Target, the alpha/beta-type small acid-soluble spore protein of Thermoactinomyces mirandus: MVQLSRSQEKRNELNQLKKLIISEVTGRHIQYPEDVSMEVAKQLNIPLKKTGNGDIRATDAGKIGGFIGGHMVKELVRMAQDELARER

Starting minibinder: MSKEEEARKEIDEIKKKYGKKFGEFQAKAIALNLEESEGEEEVFDEIWKDILKEVREILRKLKS

The two are predicted to dock like this:
Amino acid sequence: MVQLSRSQEKRNELNQLKKLIISEVTGRHIQYPEDVSMEVAKQLNIPLKKTGNGDIRATDAGKIGGFIGGHMVKELVRMAQDELARER
Amino acid sequence: MSKEEEARKEIDEIKKKYGKKFGEFQAKAIALNLEESEGEEEVFDEIWKDILKEVREILRKLKS
């Protein structure tokens, strides 16, 4: 069954976009979307493991997440402005 | 303050509001060690739709 789906496709698109945006912002080549959090952590000097981050400080998780989320949304706003400008 | 400056400030508020919302989702995924971030694509889609709606309103006011 191939009911994977708009959800799966959207997740893949999101992951690729995240990779591209963070690669551009950090100036680092990020080959796989799953490496994004690790690369951001390196740039912020936050020790992040691939697994077992259950004891990570909430503020550190917040710094990494905020970096990713903030830059993603900044790009979404730019894309929205471009798209809506073309409608006229 | 001009219409253009007002619009710029409103755009900055959109970035801050939705950047915080999406950033908190990312932070939760990191803390739970979730490689796929269940539901992230739905949150992203909702944020995109909301951004489009709010930016459209700003541009409509700027052009009127």
């Amino acid at each position: 069954m191939v009911q994977l789906s708009r959800s799966q496709e959207k997740r893949n698109e999101l992951n690729q976009l995240k990779k591209l945006i963070i690669s551009e912002v950090t100036g680092r080549h990020i080959q796989y979307p799953e490496d994004v959090s690790m690369e951001v952590a390196k740039q912020l000097n936050i020790p992040l493991k691939k697994t077992g981050n259950g004891d990570i400080r909430a503020t550190d998780a917040g710094k990494i997440g905020g970096f990713i989320g903030g830059h993603m949304v900044k790009e979404l706003v730019r894309m929205a402005q471009d798209e809506l400008a073309r409608e006229r | 303050m001009s219409k253009e400056e007002e619009a710029r400030k409103e755009i900055d508020e959109i970035k801050k509001k939705y950047g915080k919302k999406f950033g908190e989702f990312q932070a939760k995924a990191i803390a739970l060690n979730l490689e796929e971030s269940e539901g992230e694509e739905e949150v992203f889609d909702e944020i995109w739709k909301d951004i489009l709606k709010e930016v459209r309103e700003i541009l409509r006011k700027l052009k009127s």

All structures and binding changes were computed by prediction, not measured at the bench.

## Step 1

The predicted call for E38D+W48Y+L52V was flat binding, so the parent sequence, the best design so far, stayed. Like the tryptophan before it, binder Tyr48 covered target Leu76, Met79 and Ala80, and it added a hydrogen bond to Glu83. The smaller Val52 still reached target Ala80 and Leu84, while position 38 made no lasting contact either way.

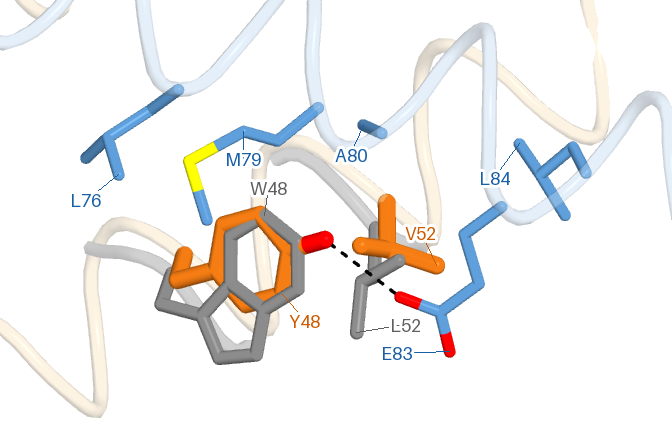
W48Y and L52V near target Leu76, Met79, Ala80, Glu83 and Leu84, with old side chains gray, new ones orange and target residues blue. Only one of the repeated predictions is pictured each time, with dashes for its possible hydrogen bonds; the text counts only contacts that most of the models share.

## Step 2

Computed for F22L+E36K+E42N: essentially unaltered binding, and the swaps were dropped. Binder Leu22 kept phenylalanine's contacts with target Gly69 and Met72 and added Val73. Lys36 gave up a salt bridge to target Arg11, suggesting that pair was dispensable. Position 42 remained outside the interface.

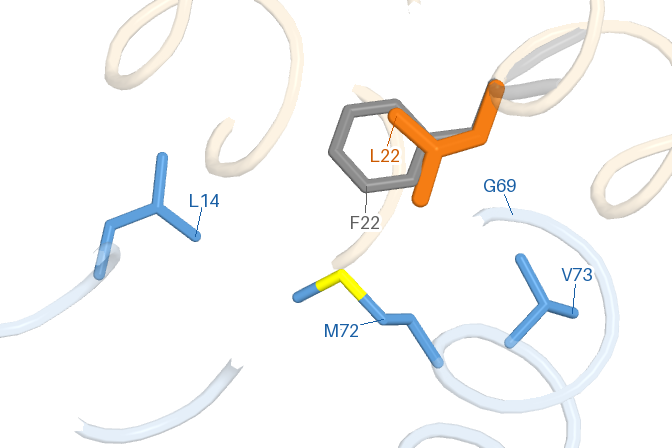
F22L beside target Gly69, Met72 and Val73.

## Step 3

G19F+E41D+F44T was predicted to weaken binding greatly and was discarded. Binder Phe44 had spanned target Leu14, Leu17, Met72 and Leu76; threonine reached only Leu14. Asp41 traded target Lys10 for a hydrogen bond to Asn15. Phe19 put a ring against target Gly66, Gly69 and Gly70, possibly obstructing a close approach between helices.

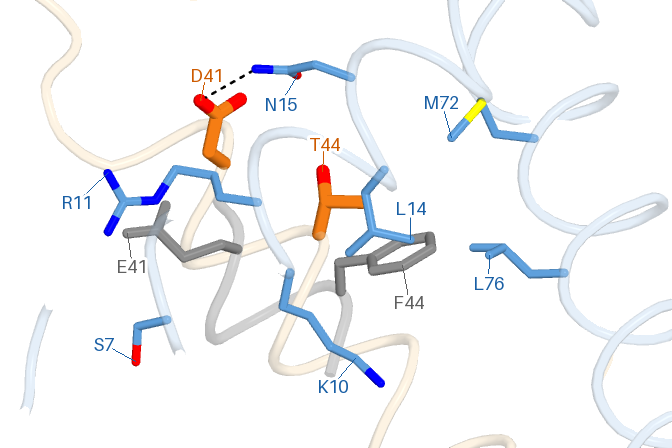
E41D and F44T with target Lys10, Arg11, Leu14, Asn15, Met72 and Leu76.

## Step 4

For F22Q+A31V+E41S, the modelled verdict was strongly unfavorable, and the parent sequence stood. Polar Gln22 lost the binder's hold on target Gly69 and Met72, which leucine had preserved. Ser41 no longer lay against target Lys10 and Arg11, and Val31 found no stable partner.

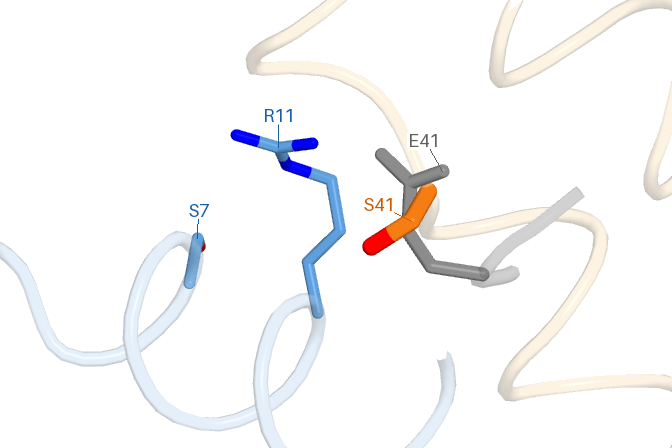
E41S near target Ser7 and Arg11, with the old binder laid onto the new pose.

## Step 5

Placed in the parent sequence, I11L+G19V+L59M seemed very unfavorable to predicted binding and was dropped. Binder Leu11 only grazed target Val77, where isoleucine had sat firmly, while Met59 kept target Leu84 and added Ala85. Val19 pressed against target Gly70 and Val73, again filling space that glycine had perhaps usefully left open.

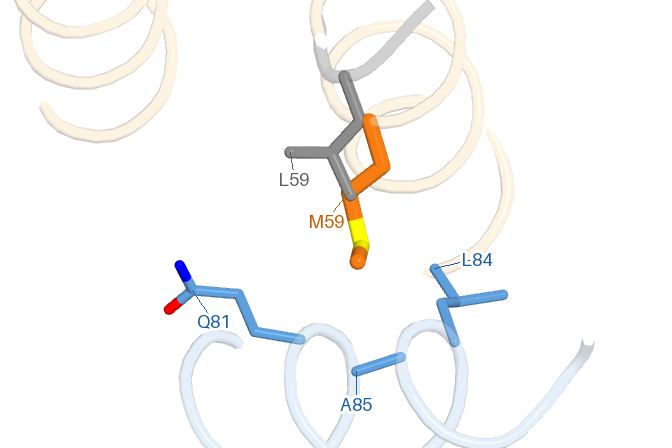
L59M beside target Gln81, Leu84 and Ala85.

## Step 6

The predicted call for Q26L+F44A+W48Y was sharply down, and it was rejected. No reliable binding pose emerged, so new contacts could not be read. The swaps removed binder Gln26's hydrogen bond to target Lys18 and Phe44's large hydrophobic ring, but neither could be singled out.

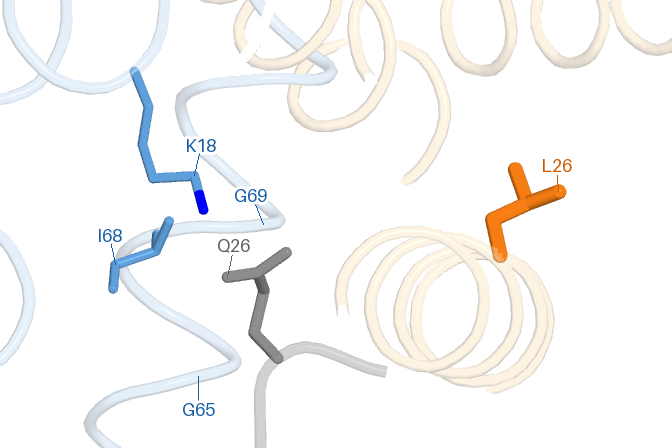
Q26L near target Lys18, Gly65 and Ile68, with the variant laid onto the earlier design's pose.

## Step 7

Computed for Q26K+D45N+R56F: much weaker binding, so the parent sequence remained. Binder Lys26 replaced the hydrogen bond to target Lys18 with a probably repulsive pairing of positive charges. Asn45 and Phe56 lost salt bridges to target Lys10 and Glu87, respectively. All three swaps plausibly worsened the charge match.

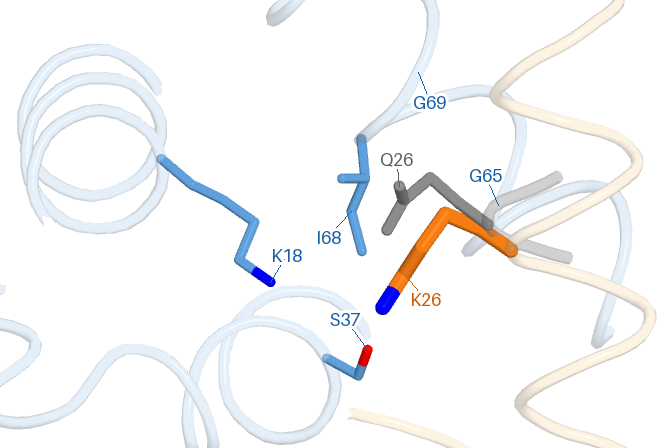
Q26K beside target Lys18, Gly65 and Ile68.

## Step 8

Y18M+G19V+K63D was predicted to weaken binding severely and was set aside. Binder Met18 retained tyrosine's contact with target Val73, and Asp63 removed a like-charge pairing with target Arg88. Val19 again met target Gly70 and Val73, and binder Ile11 lost target Val77. Crowding at position 19 was a recurring suspect, though never tested alone.

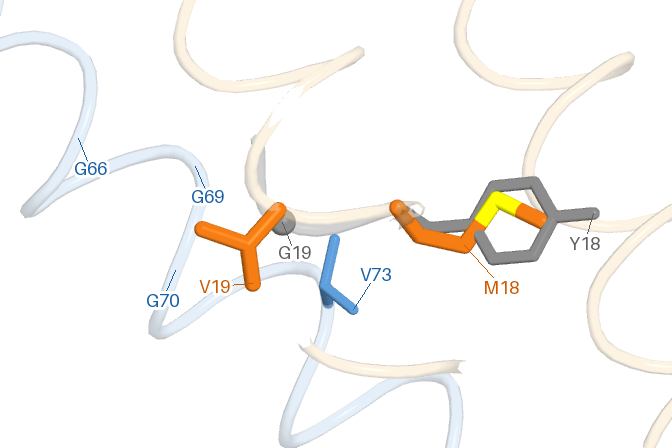
G19V and Y18M facing target Gly69, Gly70 and Val73.

## Step 9

For Y18L+E40W+I47V, the computed verdict was heavily unfavorable, and none was kept. Binder Glu40 had lain against target Leu14 and formed a salt bridge with Lys18; tryptophan lost the bridge and merely brushed Leu14, a likely cost. Leu18 still met target Val73, and position 47 stayed marginal.

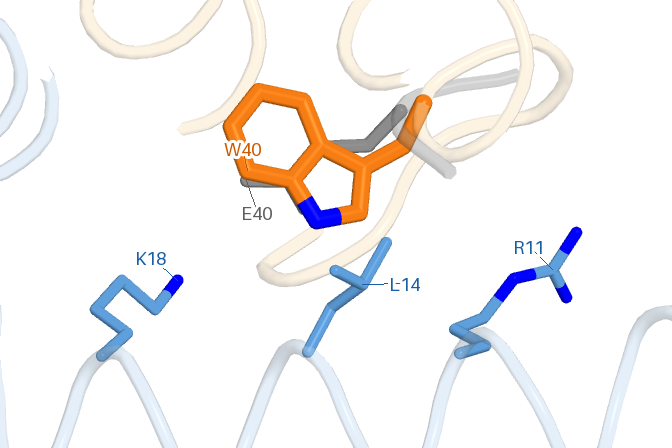
E40W near target Arg11, Leu14 and Lys18.

## Step 10

In the parent sequence, K15E+K16E+N33G seemed inconsequential for predicted binding and was not adopted. Binder Glu15 kept target Val77 and added Lys74, without a salt bridge. Position 16 made no lasting contact, and Gly33 lost target Thr51. These positions appeared tolerant.

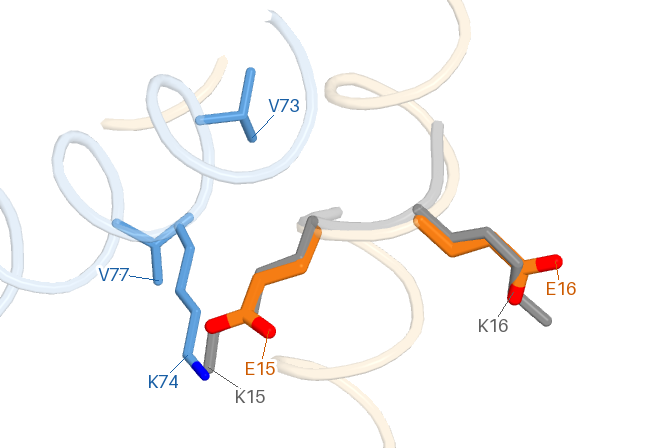
K15E and K16E with target Val73, Lys74 and Val77.

## Step 11

The modelled call for Q26L+F44A+L52V was steeply down, leaving the parent sequence in place. As in step 6, no dependable pose formed. Since W48Y and L52V had been tolerated in step 1, the shared Q26L+F44A pair was the likelier liability in this background.

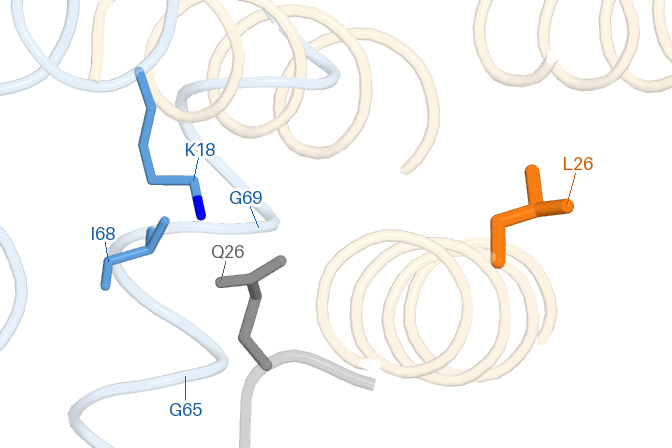
Q26L near target Lys18, Gly65 and Ile68, shown with the variant superposed on the earlier design's pose.

## Step 12

Computed for I30L+A31K+E36G: tighter binding, and this became the parent sequence. Binder Ile30 had touched only target Ile64; leucine also reached Leu48 and Ile56. Lys31 lay along target Gly54, Ile56 and Ala61, where alanine had made only glancing contacts. Gly36 exchanged the salt bridge to target Arg11 for a backbone hydrogen bond to Asn15. Fuller coverage of the target's loop plausibly helped, though no swap was isolated.

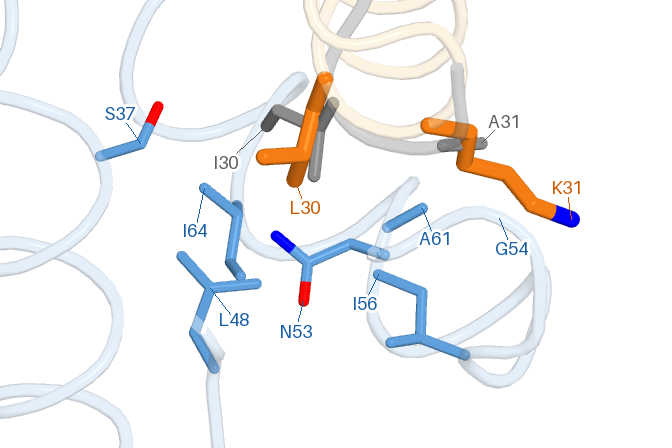
I30L and A31K against target Leu48, Gly54, Ile56, Ala61 and Ile64.

## Step 13

K15T+Q26L+F44A was predicted to strengthen binding and was carried into the parent sequence. Binder Thr15 met target Lys74 in place of Val77. Leu26 lost the hydrogen bond to target Lys18 but kept Gly65 and Ile68, suitable nonpolar neighbors. Ala44 retained only target Leu14, giving up Met72 and Leu76.

The same Q26L+F44A pair had accompanied large predicted losses in steps 6 and 11. The step 12 swaps or Thr15 may have accommodated it, but the contacts did not explain the reversal.

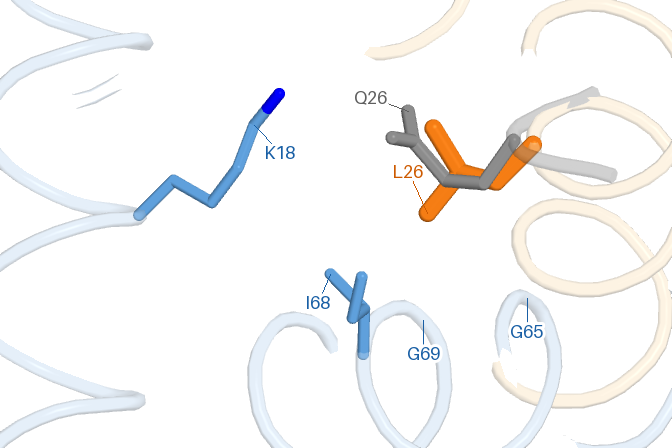
Q26L beside target Lys18, Gly65, Ile68 and Gly69.

## Step 14

For E35R+I51K+R56S, the predicted verdict was strongly unfavorable, and it was discarded. No trustworthy pose was found. Lys51 introduced a charge where binder Ile51 had met hydrophobic target Val77. The other swaps removed Glu35, which had hydrogen-bonded to target Ser37, and Arg56, the salt-bridge partner of target Glu87. Any could have contributed.

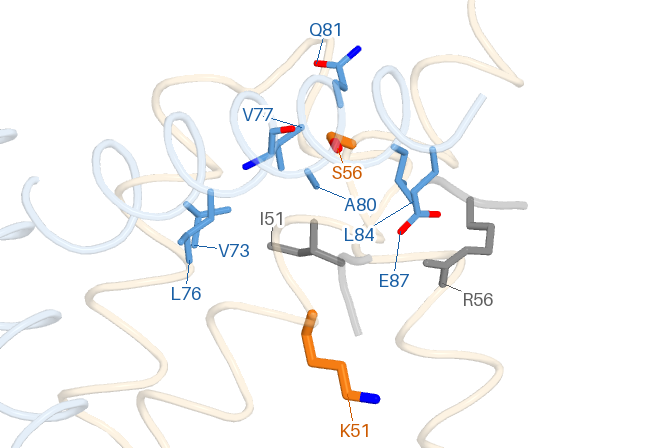
I51K and R56S near target Val77, Leu84 and Glu87, with the variant laid onto the earlier design's pose.

## Step 15

In the parent sequence, K31H+S37W+V55I seemed highly unfavorable to modelled binding and was dropped. Binder His31 kept lysine's hydrogen bond to the backbone of target Ile56 but lost its packing along Gly54, Ile56 and Ala61, suggesting that the long aliphatic stem mattered. Trp37 found no partner, and neighboring Gly36 lost its bond to target Asn15. Ile55 added target Val77.

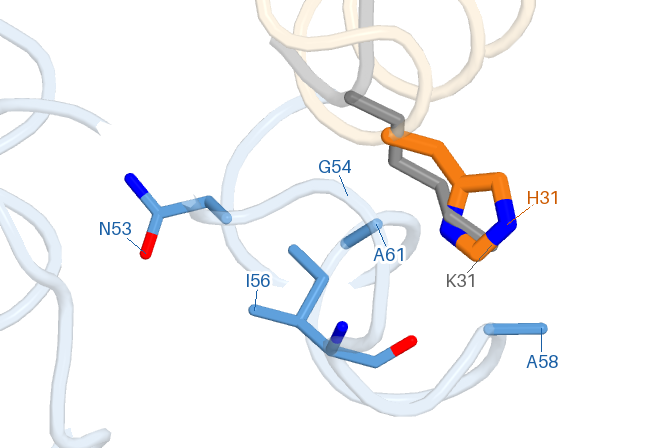
K31H beside target Gly54, Ile56 and Ala61.

## Step 16

The predicted call for I11V+L30W+E38S was far down, and the parent sequence held. Binder Trp30 kept leucine's partners and added target Ser37 and Ile56, but binder Lys31 lost target Gly54 and Ala61, and Asn33 lost Thr51. The large ring may have displaced its neighbors. Val11 loosened from target Gln81, and Ser38 lost a hydrogen bond to target Ser7.

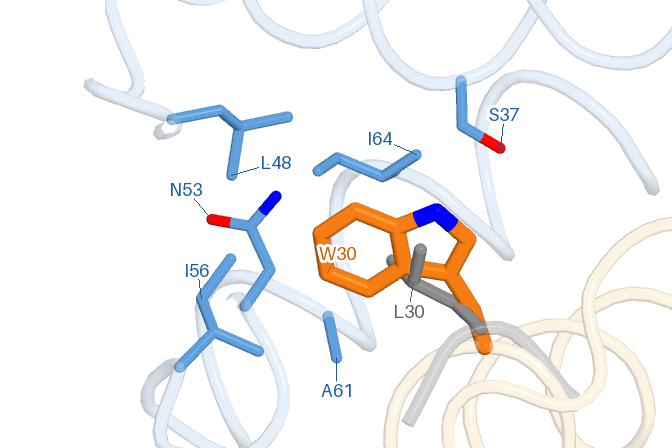
L30W among target Ser37, Leu48, Ile56, Ala61 and Ile64.

## What the predictions favored

The best design came from step 13, carrying K15T+Q26L+I30L+A31K+E36G+F44A with a confidently modelled interface: MSKEEEARKEIDEITKKYGKKFGEFLAKALKLNLEGSEGEEEVADEIWKDILKEVREILRKLKS

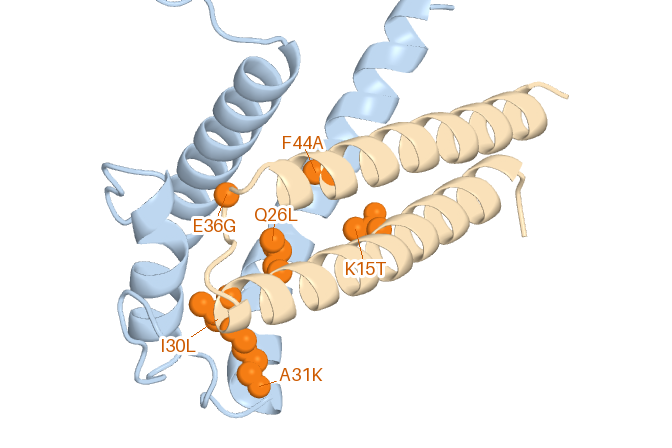
The final complex, with the target pale blue, the binder pale orange and side chains changed from the start as orange spheres.

Every step combined swaps, so single-position preferences remained inferences. On the binder's first helix, the predictions favored hydrophobic Phe22 (leucine was tolerated) against target Gly69, Met72 and Val73, with glycine left at 19. Medium-sized Leu30 and long Lys31 suited the patch around target Leu48, Ile56, Ala61 and Ile64. Leu26 and Ala44 were favored only alongside those residues, Gly36 and Thr15.

On the second helix, they favored an aromatic at 48 and aliphatic residues at 51, 52, 55 and 59, covering the target helix from Leu76 to Leu84. Binder Glu40, Asp45 and Arg56 supplied opposite charges for target Lys18, Lys10 and Glu87.

The predictions argued against bulk at binder position 19, rings at 30 or 31, polar or charged residues at 22 or 51, a positive charge at 26, and loss of those salt bridges.